# Nanobody replacements against a polyketide synthase acyl carrier protein

The target is the polyketide-8 synthase acyl carrier protein from an Acidobacteriota bacterium, possibly one domain of it.

Target sequence: MTLDEAQVAKIRTLIAEIIEVEEDQIGPQTRFEDLGADSLRAIEIMAQLEKTFGVSIHQDRLAEMTTLQGVCTVMQGSPPEEVKACGVTAS

Starting nanobody (VHH), numbered sequentially like the target: QVQLQESGGGLVQAGGSLRLSCTVSGRTPSTFTLGWFRQAAGKGREFVAAMKWSIDLTYHTDSVKGRFTISKDSAKNTMYLQMNSLKPEDTAVYYCAHSSGRIGQLIRGEKANWGQGTQVTVSS

In silico complex, binder last:
Amino acid sequence: MTLDEAQVAKIRTLIAEIIEVEEDQIGPQTRFEDLGADSLRAIEIMAQLEKTFGVSIHQDRLAEMTTLQGVCTVMQGSPPEEVKACGVTAS
Amino acid sequence: QVQLQESGGGLVQAGGSLRLSCTVSGRTPSTFTLGWFRQAAGKGREFVAAMKWSIDLTYHTDSVKGRFTISKDSAKNTMYLQMNSLKPEDTAVYYCAHSSGRIGQLIRGEKANWGQGTQVTVSS
Repeated sequence: MTLDEAQVAKIRTLIAEIIEVEEDQIGPQTRFEDLGADSLRAIEIMAQLEKTFGVSIHQDRLAEMTTLQGVCTVMQGSPPEEVKACGVTAS
Repeated sequence: QVQLQESGGGLVQAGGSLRLSCTVSGRTPSTFTLGWFRQAAGKGREFVAAMKWSIDLTYHTDSVKGRFTISKDSAKNTMYLQMNSLKPEDTAVYYCAHSSGRIGQLIRGEKANWGQGTQVTVSS
């Protein structure tokens, strides 16, 4: 899917809800593990993103979903070698 | 000051439906997690469903999945619980709750602020 600034903010809020932290603790490269998340939280994040955004996420991509940047790359359908920045490009 | 007002409870036959409402006043619920809990006579309060208002993130306990649906009407600052295919074991006082914490904290009953409750009675 294509992600704009508002959708990235929704993703950050959803992750913050699931791992139980404030949104401002989640930078693009902040490891969720360093905020206390475990593998069950990663699975839950994937499932809730699929439900909330109406997308299908391949289970093989779960290991990439350890940072907001990784989540954004997966959500946009980009291969792991084509990491995409999580956030708004200049308009 | 946030206040919760539950309504929509009552007596219904097994297989029937009810819709509970929880109207939020005092503040808009845009930053809240909200949810429904229930307490049957002689039992502890148990989680039924919850949502994060701003992003429509929702959870339902397994025993109500497919039968109960949490939703909202942002124009009315009202959260709903649509209860279909009701069973006698659904009989309980249903409580609306809100929290400024995370949805997982609310699901565990942590940092919750409770409404007064509405009785749902399902006859066989």

All structures and binding effects here come from computation, not measurement.

## I55E/R102Y

The predicted verdict on I55E/R102Y is a large loss against the starting design. In the starting binder, I55 of CDR2 rests on target K10, T13 and L14. R102 of CDR3 forms salt bridges with target E17, E22 and E23 and hydrogen-bonds to the V21 backbone. The mutant has no reliable pose. Putting a charge against a leucine and removing a cation from an acidic patch could each be costly, but their effects cannot be separated.

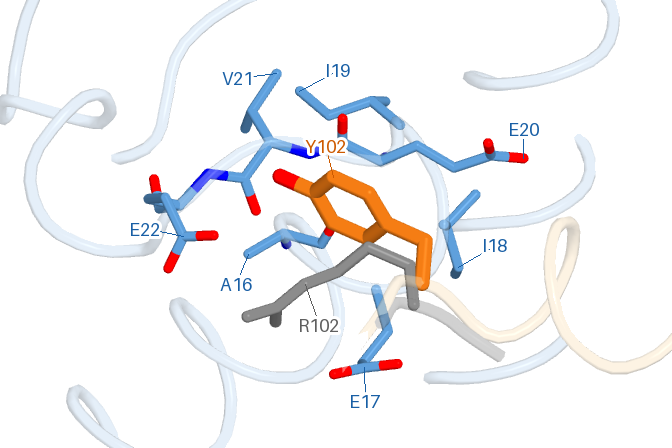
R102Y, laid onto the earlier pose near target E17, E20, V21 and E22, with the old side chain gray, the new one orange and target residues blue. Throughout, dashed lines are the polar contacts of just the one model drawn; the discussion ignores those that don't recur across predictions.

## R102H

Bearing R102H, the binder is predicted to bind more strongly, and this mutant becomes the current lead. The arginine's three salt bridges and its bond to the target V21 backbone disappear. Histidine instead hydrogen-bonds to target E17 and packs against E17, E20 and V21. A compact polar ring may suit this spot better than a long, flexible cation, despite the surrounding acids.

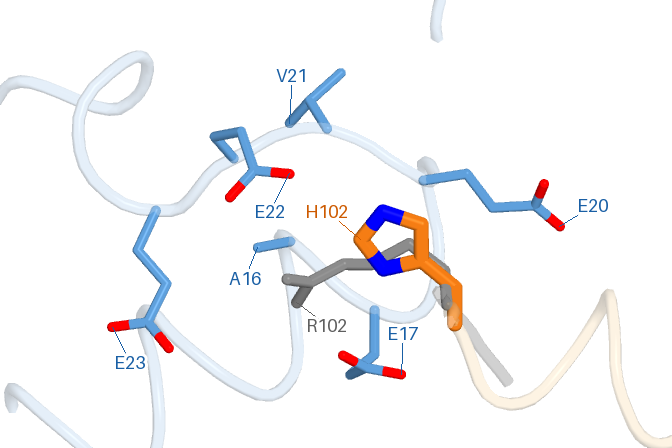
R102H beside target E17, E20, V21, E22 and E23.

## H102K/I103N

The H102K/I103N mutant loses predicted affinity. Lysine keeps only the histidine's contact with target E20. The neighboring binder I103 hydrogen-bonds to target E17 through its backbone, whereas asparagine holds no lasting contact. The binder also docks differently, so these losses may reflect the new pose as much as either side chain.

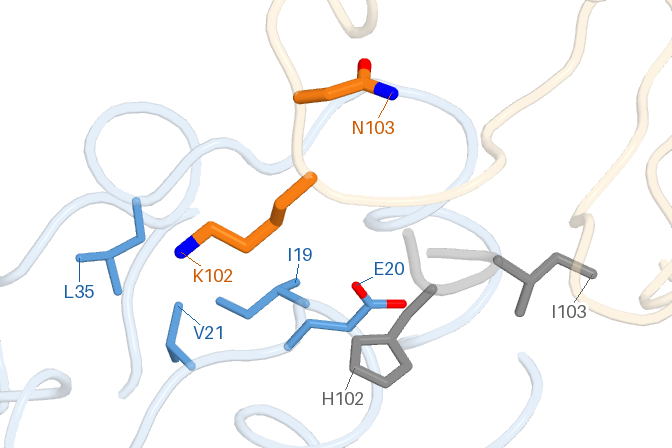
H102K/I103N near target I19, E20, V21 and L35, with the old binder laid onto the new pose.

## G104K

Against the current lead, the computed outcome for G104K is a gain, and the replacement is carried forward. Glycine at this CDR3 position only grazes target E20. Lysine packs against E20 and forms a salt bridge with target E44. Filling the space and pairing with an acid apparently outweigh two drawbacks: the lysine lies near the like-charged target R41, and binder H102 loses its hydrogen bond to target E17.

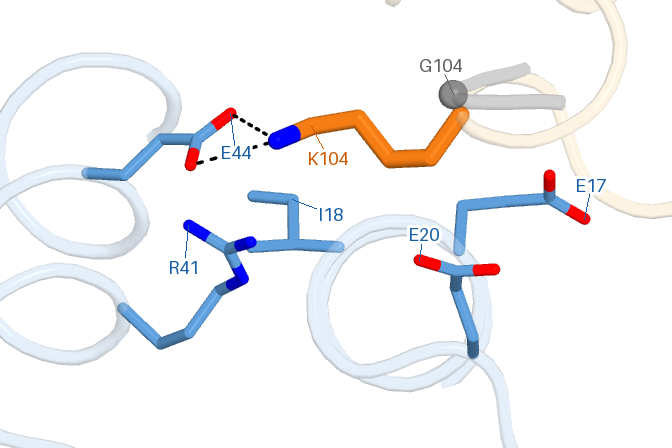
G104K among target I18, E20, R41 and E44.

## Y59S

For Y59S, the modelled verdict is a large loss. Binder Y59, in CDR2, lies against target E44 and hydrogen-bonds to it. Serine retains a hydroxyl but makes no stable contact, probably because it is too short to reach. New contacts in CDR3, from H102 to target E17 and from K104 to target I18, do not compensate.

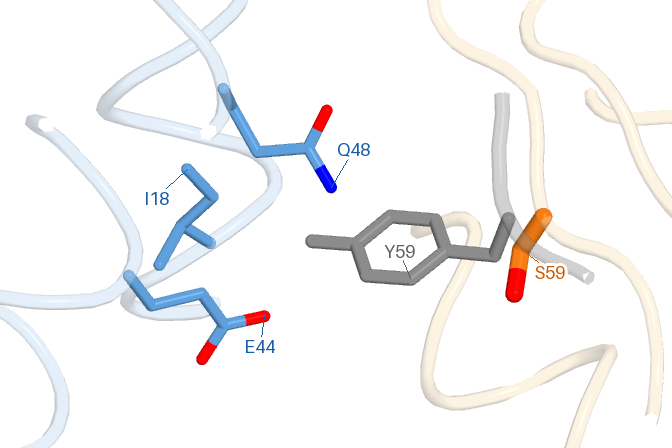
Y59S with target I18, E44 and Q48.

## L57Y

With L57Y, the binder is expected to bind much less strongly. Tyrosine at this CDR2 position touches the same target residues as leucine: L14, E17 and Q48. Its neighbors change, however. Binder T58 loses a hydrogen bond to target K51, and binder Y59 stops packing on target E44. Although CDR3 picks up contacts, the bulky ring may push this stretch of CDR2 out of place.

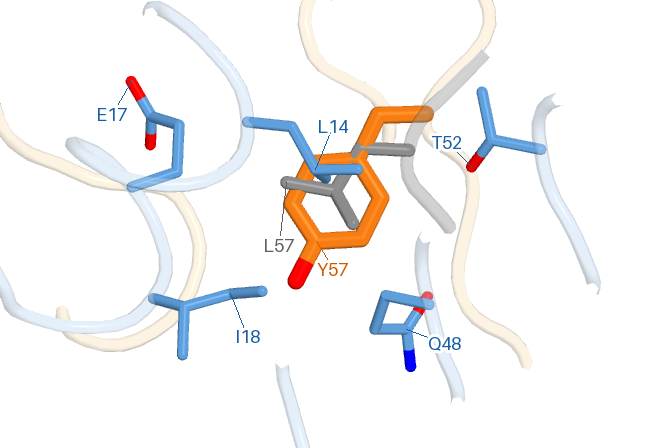
L57Y among target L14, E17, I18 and Q48.

## D56Y/T58W

The D56Y/T58W mutant loses affinity in the prediction. Binder D56 makes a backbone hydrogen bond to target T52, which tyrosine merely brushes. Binder T58 bonds to target K51 through both backbone and side chain. Tryptophan keeps the backbone bond but trades the other for packing. Two large aromatics seem a poor exchange for these CDR2 hydrogen bonds, though neither is tested alone.

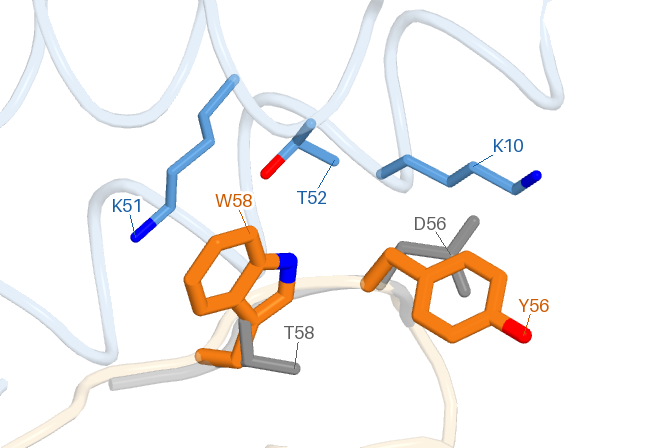
D56Y/T58W near target K10, K51 and T52.

## L57D

Relative to the current lead, the predicted outcome for L57D is a large loss. Leucine sits against target L14, E17 and Q48, while the aspartate mutant finds no dependable pose. A short carboxylate would cover the target's L14 poorly and face the like charge of E17, which plausibly explains the result.

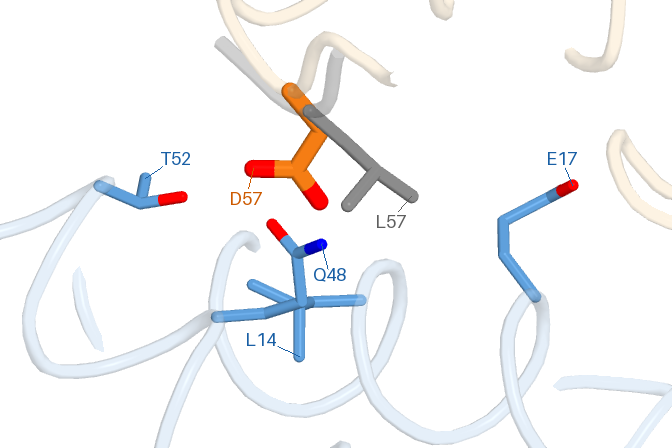
L57D, laid onto the earlier pose beside target L14, E17 and Q48.

## R108S

The computed verdict on R108S is a large loss. Binder R108, in CDR3, forms a salt bridge with target E20. Serine has neither the charge nor the reach and holds no contact. Binder Y59 also loses its packing on target E44, while binder K104 gains a hydrogen bond to the target I18 backbone. The missing bridge is the likeliest cause.

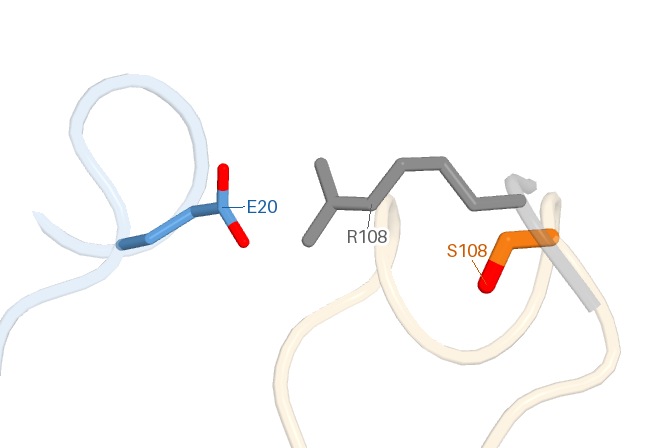
R108S opposite target E20.

## R108I

Carrying R108I, the binder is predicted to bind less strongly. Isoleucine also gives up the salt bridge to target E20, with the same knock-on changes at binder Y59 and K104. Hydrophobic bulk offers little to a carboxylate. The contacts do not explain why this loss is smaller than with serine.

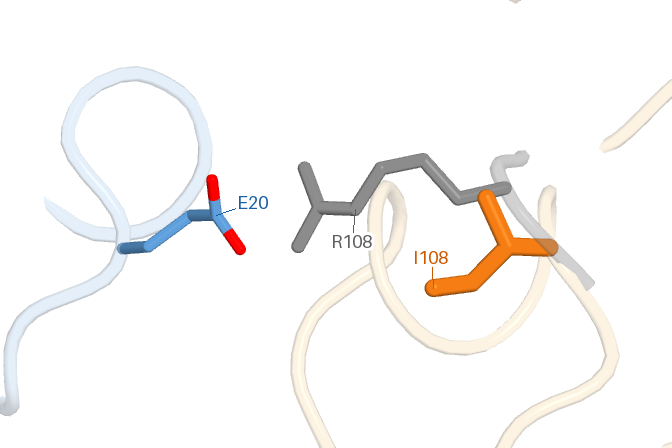
R108I opposite target E20.

## L57M/K104L

The L57M/K104L mutant gains predicted affinity and becomes the current lead. Methionine keeps the leucine's contacts with target L14, E17 and Q48 and adds I18. At binder position 104, leucine gives up the lysine's E20 contact and E44 salt bridge, escapes its repulsion with target R41, and also packs on I18.

CDR2 and CDR3 now both cover this hydrophobic target residue, which may drive the gain, though neither replacement can take the credit alone. Elsewhere, binder T58 adds a backbone hydrogen bond to target Q48, binder H102 packs on target E17, and binder R108 moves close to the like-charged target R41.

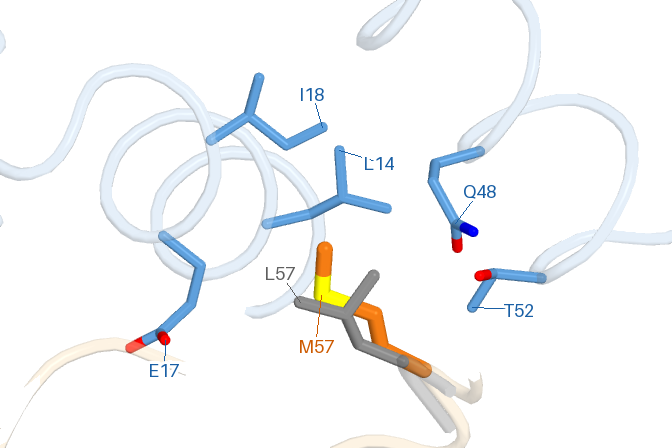
L57M among target L14, E17, I18 and Q48.

## R108Q

Compared with the current lead, the modelled outcome for R108Q is a loss. Glutamine removes the like-charge pairing with target R41, but it also drops the salt bridge to target E20 and forms no lasting contact of its own. The bridge appears to be worth more than the repulsion costs.

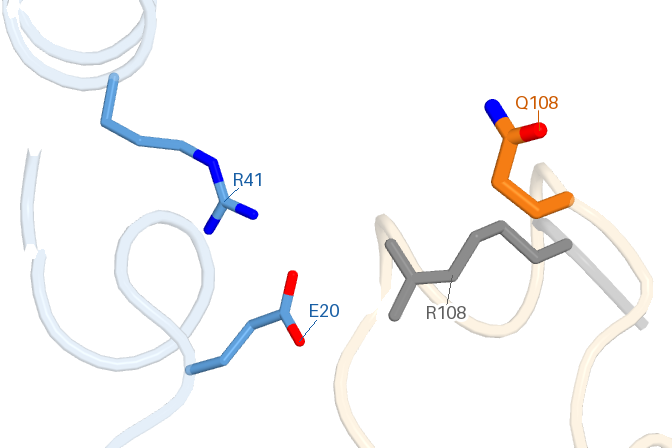
R108Q near target E20 and R41.

## I55V/H102R

For I55V/H102R, the predicted verdict is a large loss. Valine, one carbon shorter than isoleucine, still meets target K10 and T13 but no longer reaches L14. Arginine keeps the histidine's packing and adds a bond to the target V21 backbone and a salt bridge with E22. Those extra contacts do not rescue the mutant. The earlier single replacement favored histidine over arginine, so both changes may contribute.

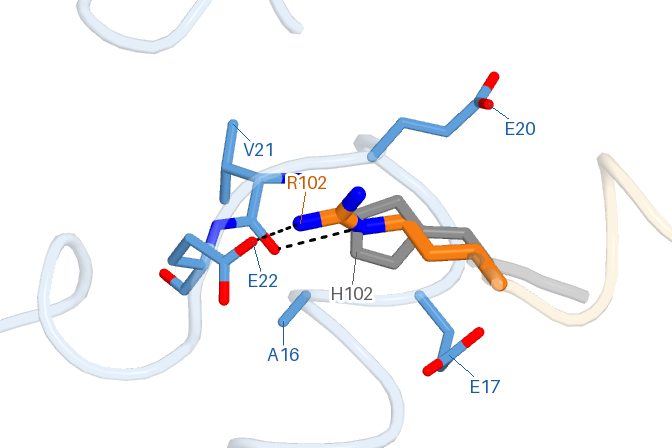
H102R beside target E17, E20, V21 and E22.

## Y59L/G101N

Bearing Y59L/G101N, the binder is expected to bind less strongly. Tyrosine hydrogen-bonds to target E44 and packs on E44 and Q48, whereas leucine only skims them and K51. Binder T58 also loses its backbone bond to target Q48. At CDR3 position 101, asparagine grazes target E17 just as glycine does. The contacts point toward the missing tyrosine, although the pairing prevents a firm assignment.

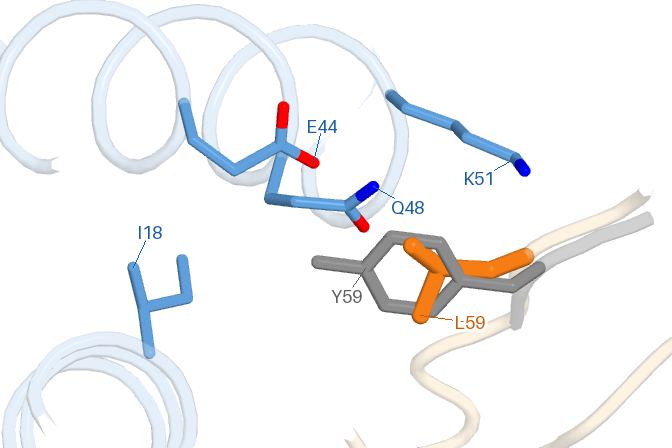
Y59L with target E44, Q48 and K51.

## R108K

The R108K mutant loses computed affinity. Lysine preserves the positive charge yet fails to hold the salt bridge to target E20, and a regained backbone bond from binder D56 to target T52 does not make up for it. Charge alone seems insufficient here. Arginine's longer reach and broad guanidinium group probably matter too.

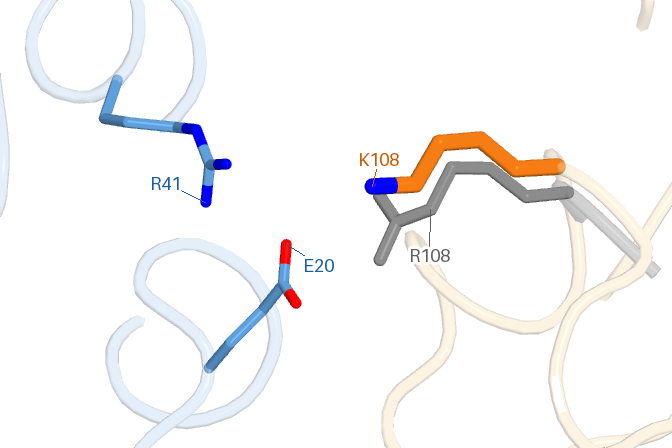
R108K near target E20 and R41.

## L104E

Set against the current lead, the predicted outcome for L104E is a large loss. Glutamate keeps the leucine's packing on target I18, adds E20 and forms a salt bridge with R41, but it lies close to the like-charged E44. Lysine in this position also meets one opposite and one like charge, yet improves on glycine. The difference may be that target E17, E20 and E44 make the area acidic overall.

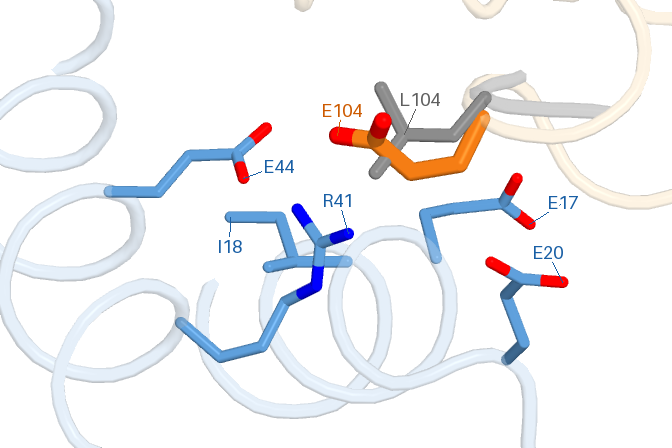
L104E among target E17, I18, E20, R41 and E44.

## S54G/Y59A

The modelled verdict on S54G/Y59A is a large loss. Binder position 54, in CDR2, is peripheral: serine brushes target T13 and glycine brushes K10. Alanine loses all of the tyrosine's contacts with target E44 and Q48 and only grazes K51. The result resembles that of Y59S, which implicates the missing ring, though glycine could also loosen the loop.

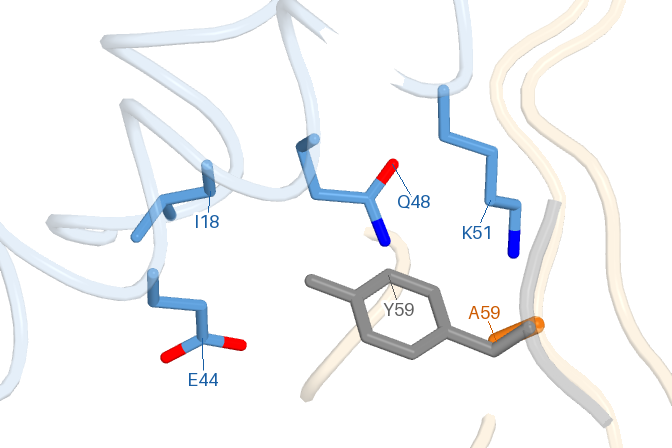
Y59A with target E44, Q48 and K51.

## H102D

With H102D, the binder is predicted to bind far less strongly. Histidine nestles against target E17, E20 and V21, but the aspartate mutant yields no credible pose. Repulsion between the new carboxylate and the target's clustered glutamates is the likely reason.

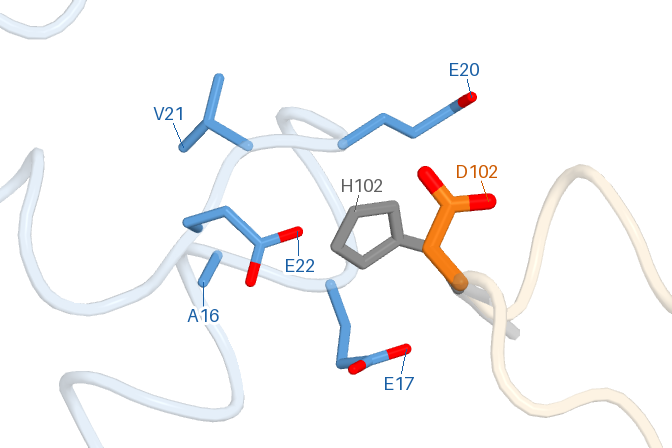
H102D, laid onto the earlier pose beside target E17, E20, V21 and E22.

## The resulting design

The best design overall is L57M/R102H/G104L, with position 104 reached by way of lysine. It is predicted to bind far better than the starting nanobody, and its interface is modelled with confidence.

Final sequence: QVQLQESGGGLVQAGGSLRLSCTVSGRTPSTFTLGWFRQAAGKGREFVAAMKWSIDMTYHTDSVKGRFTISKDSAKNTMYLQMNSLKPEDTAVYYCAHSSGHILQLIRGEKANWGQGTQVTVSS

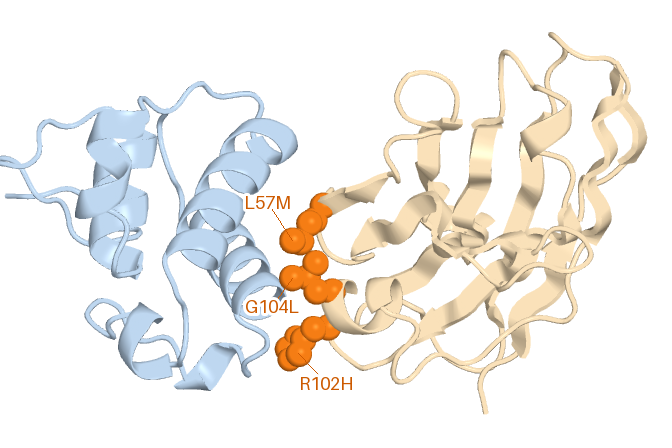
The final complex, with the target pale blue, the binder pale orange and the side chains that differ from the start as orange spheres.

## What this target wants from a binder

The predictions favor aliphatic side chains over the target's helical L14 and I18. Binder I55 reaches L14, M57 spans both, and L104 covers I18. The evidence for methionine and leucine comes from a joint replacement, and lysine at 104 also improves on glycine.

Around this patch, the predictions favor specific polar partners. Binder Y59 supplies a ring and hydroxyl for target E44 and Q48, and R108 bridges to target E20 where serine, isoleucine, glutamine and even lysine do not. A compact histidine at 102 fits against target E17, E20 and V21. Binder T58 hydrogen-bonds to target Q48 and K51. Target E17 is also held by the binder's I103 backbone and by a salt bridge from binder K52, which is never varied.

The predictions disfavor acids at binder positions 57, 102 and 104, a bulky aromatic at 57, and smaller side chains at 59. On this target, an extra salt bridge does not reliably improve predicted binding, and fit and neighboring charges appear to matter at least as much.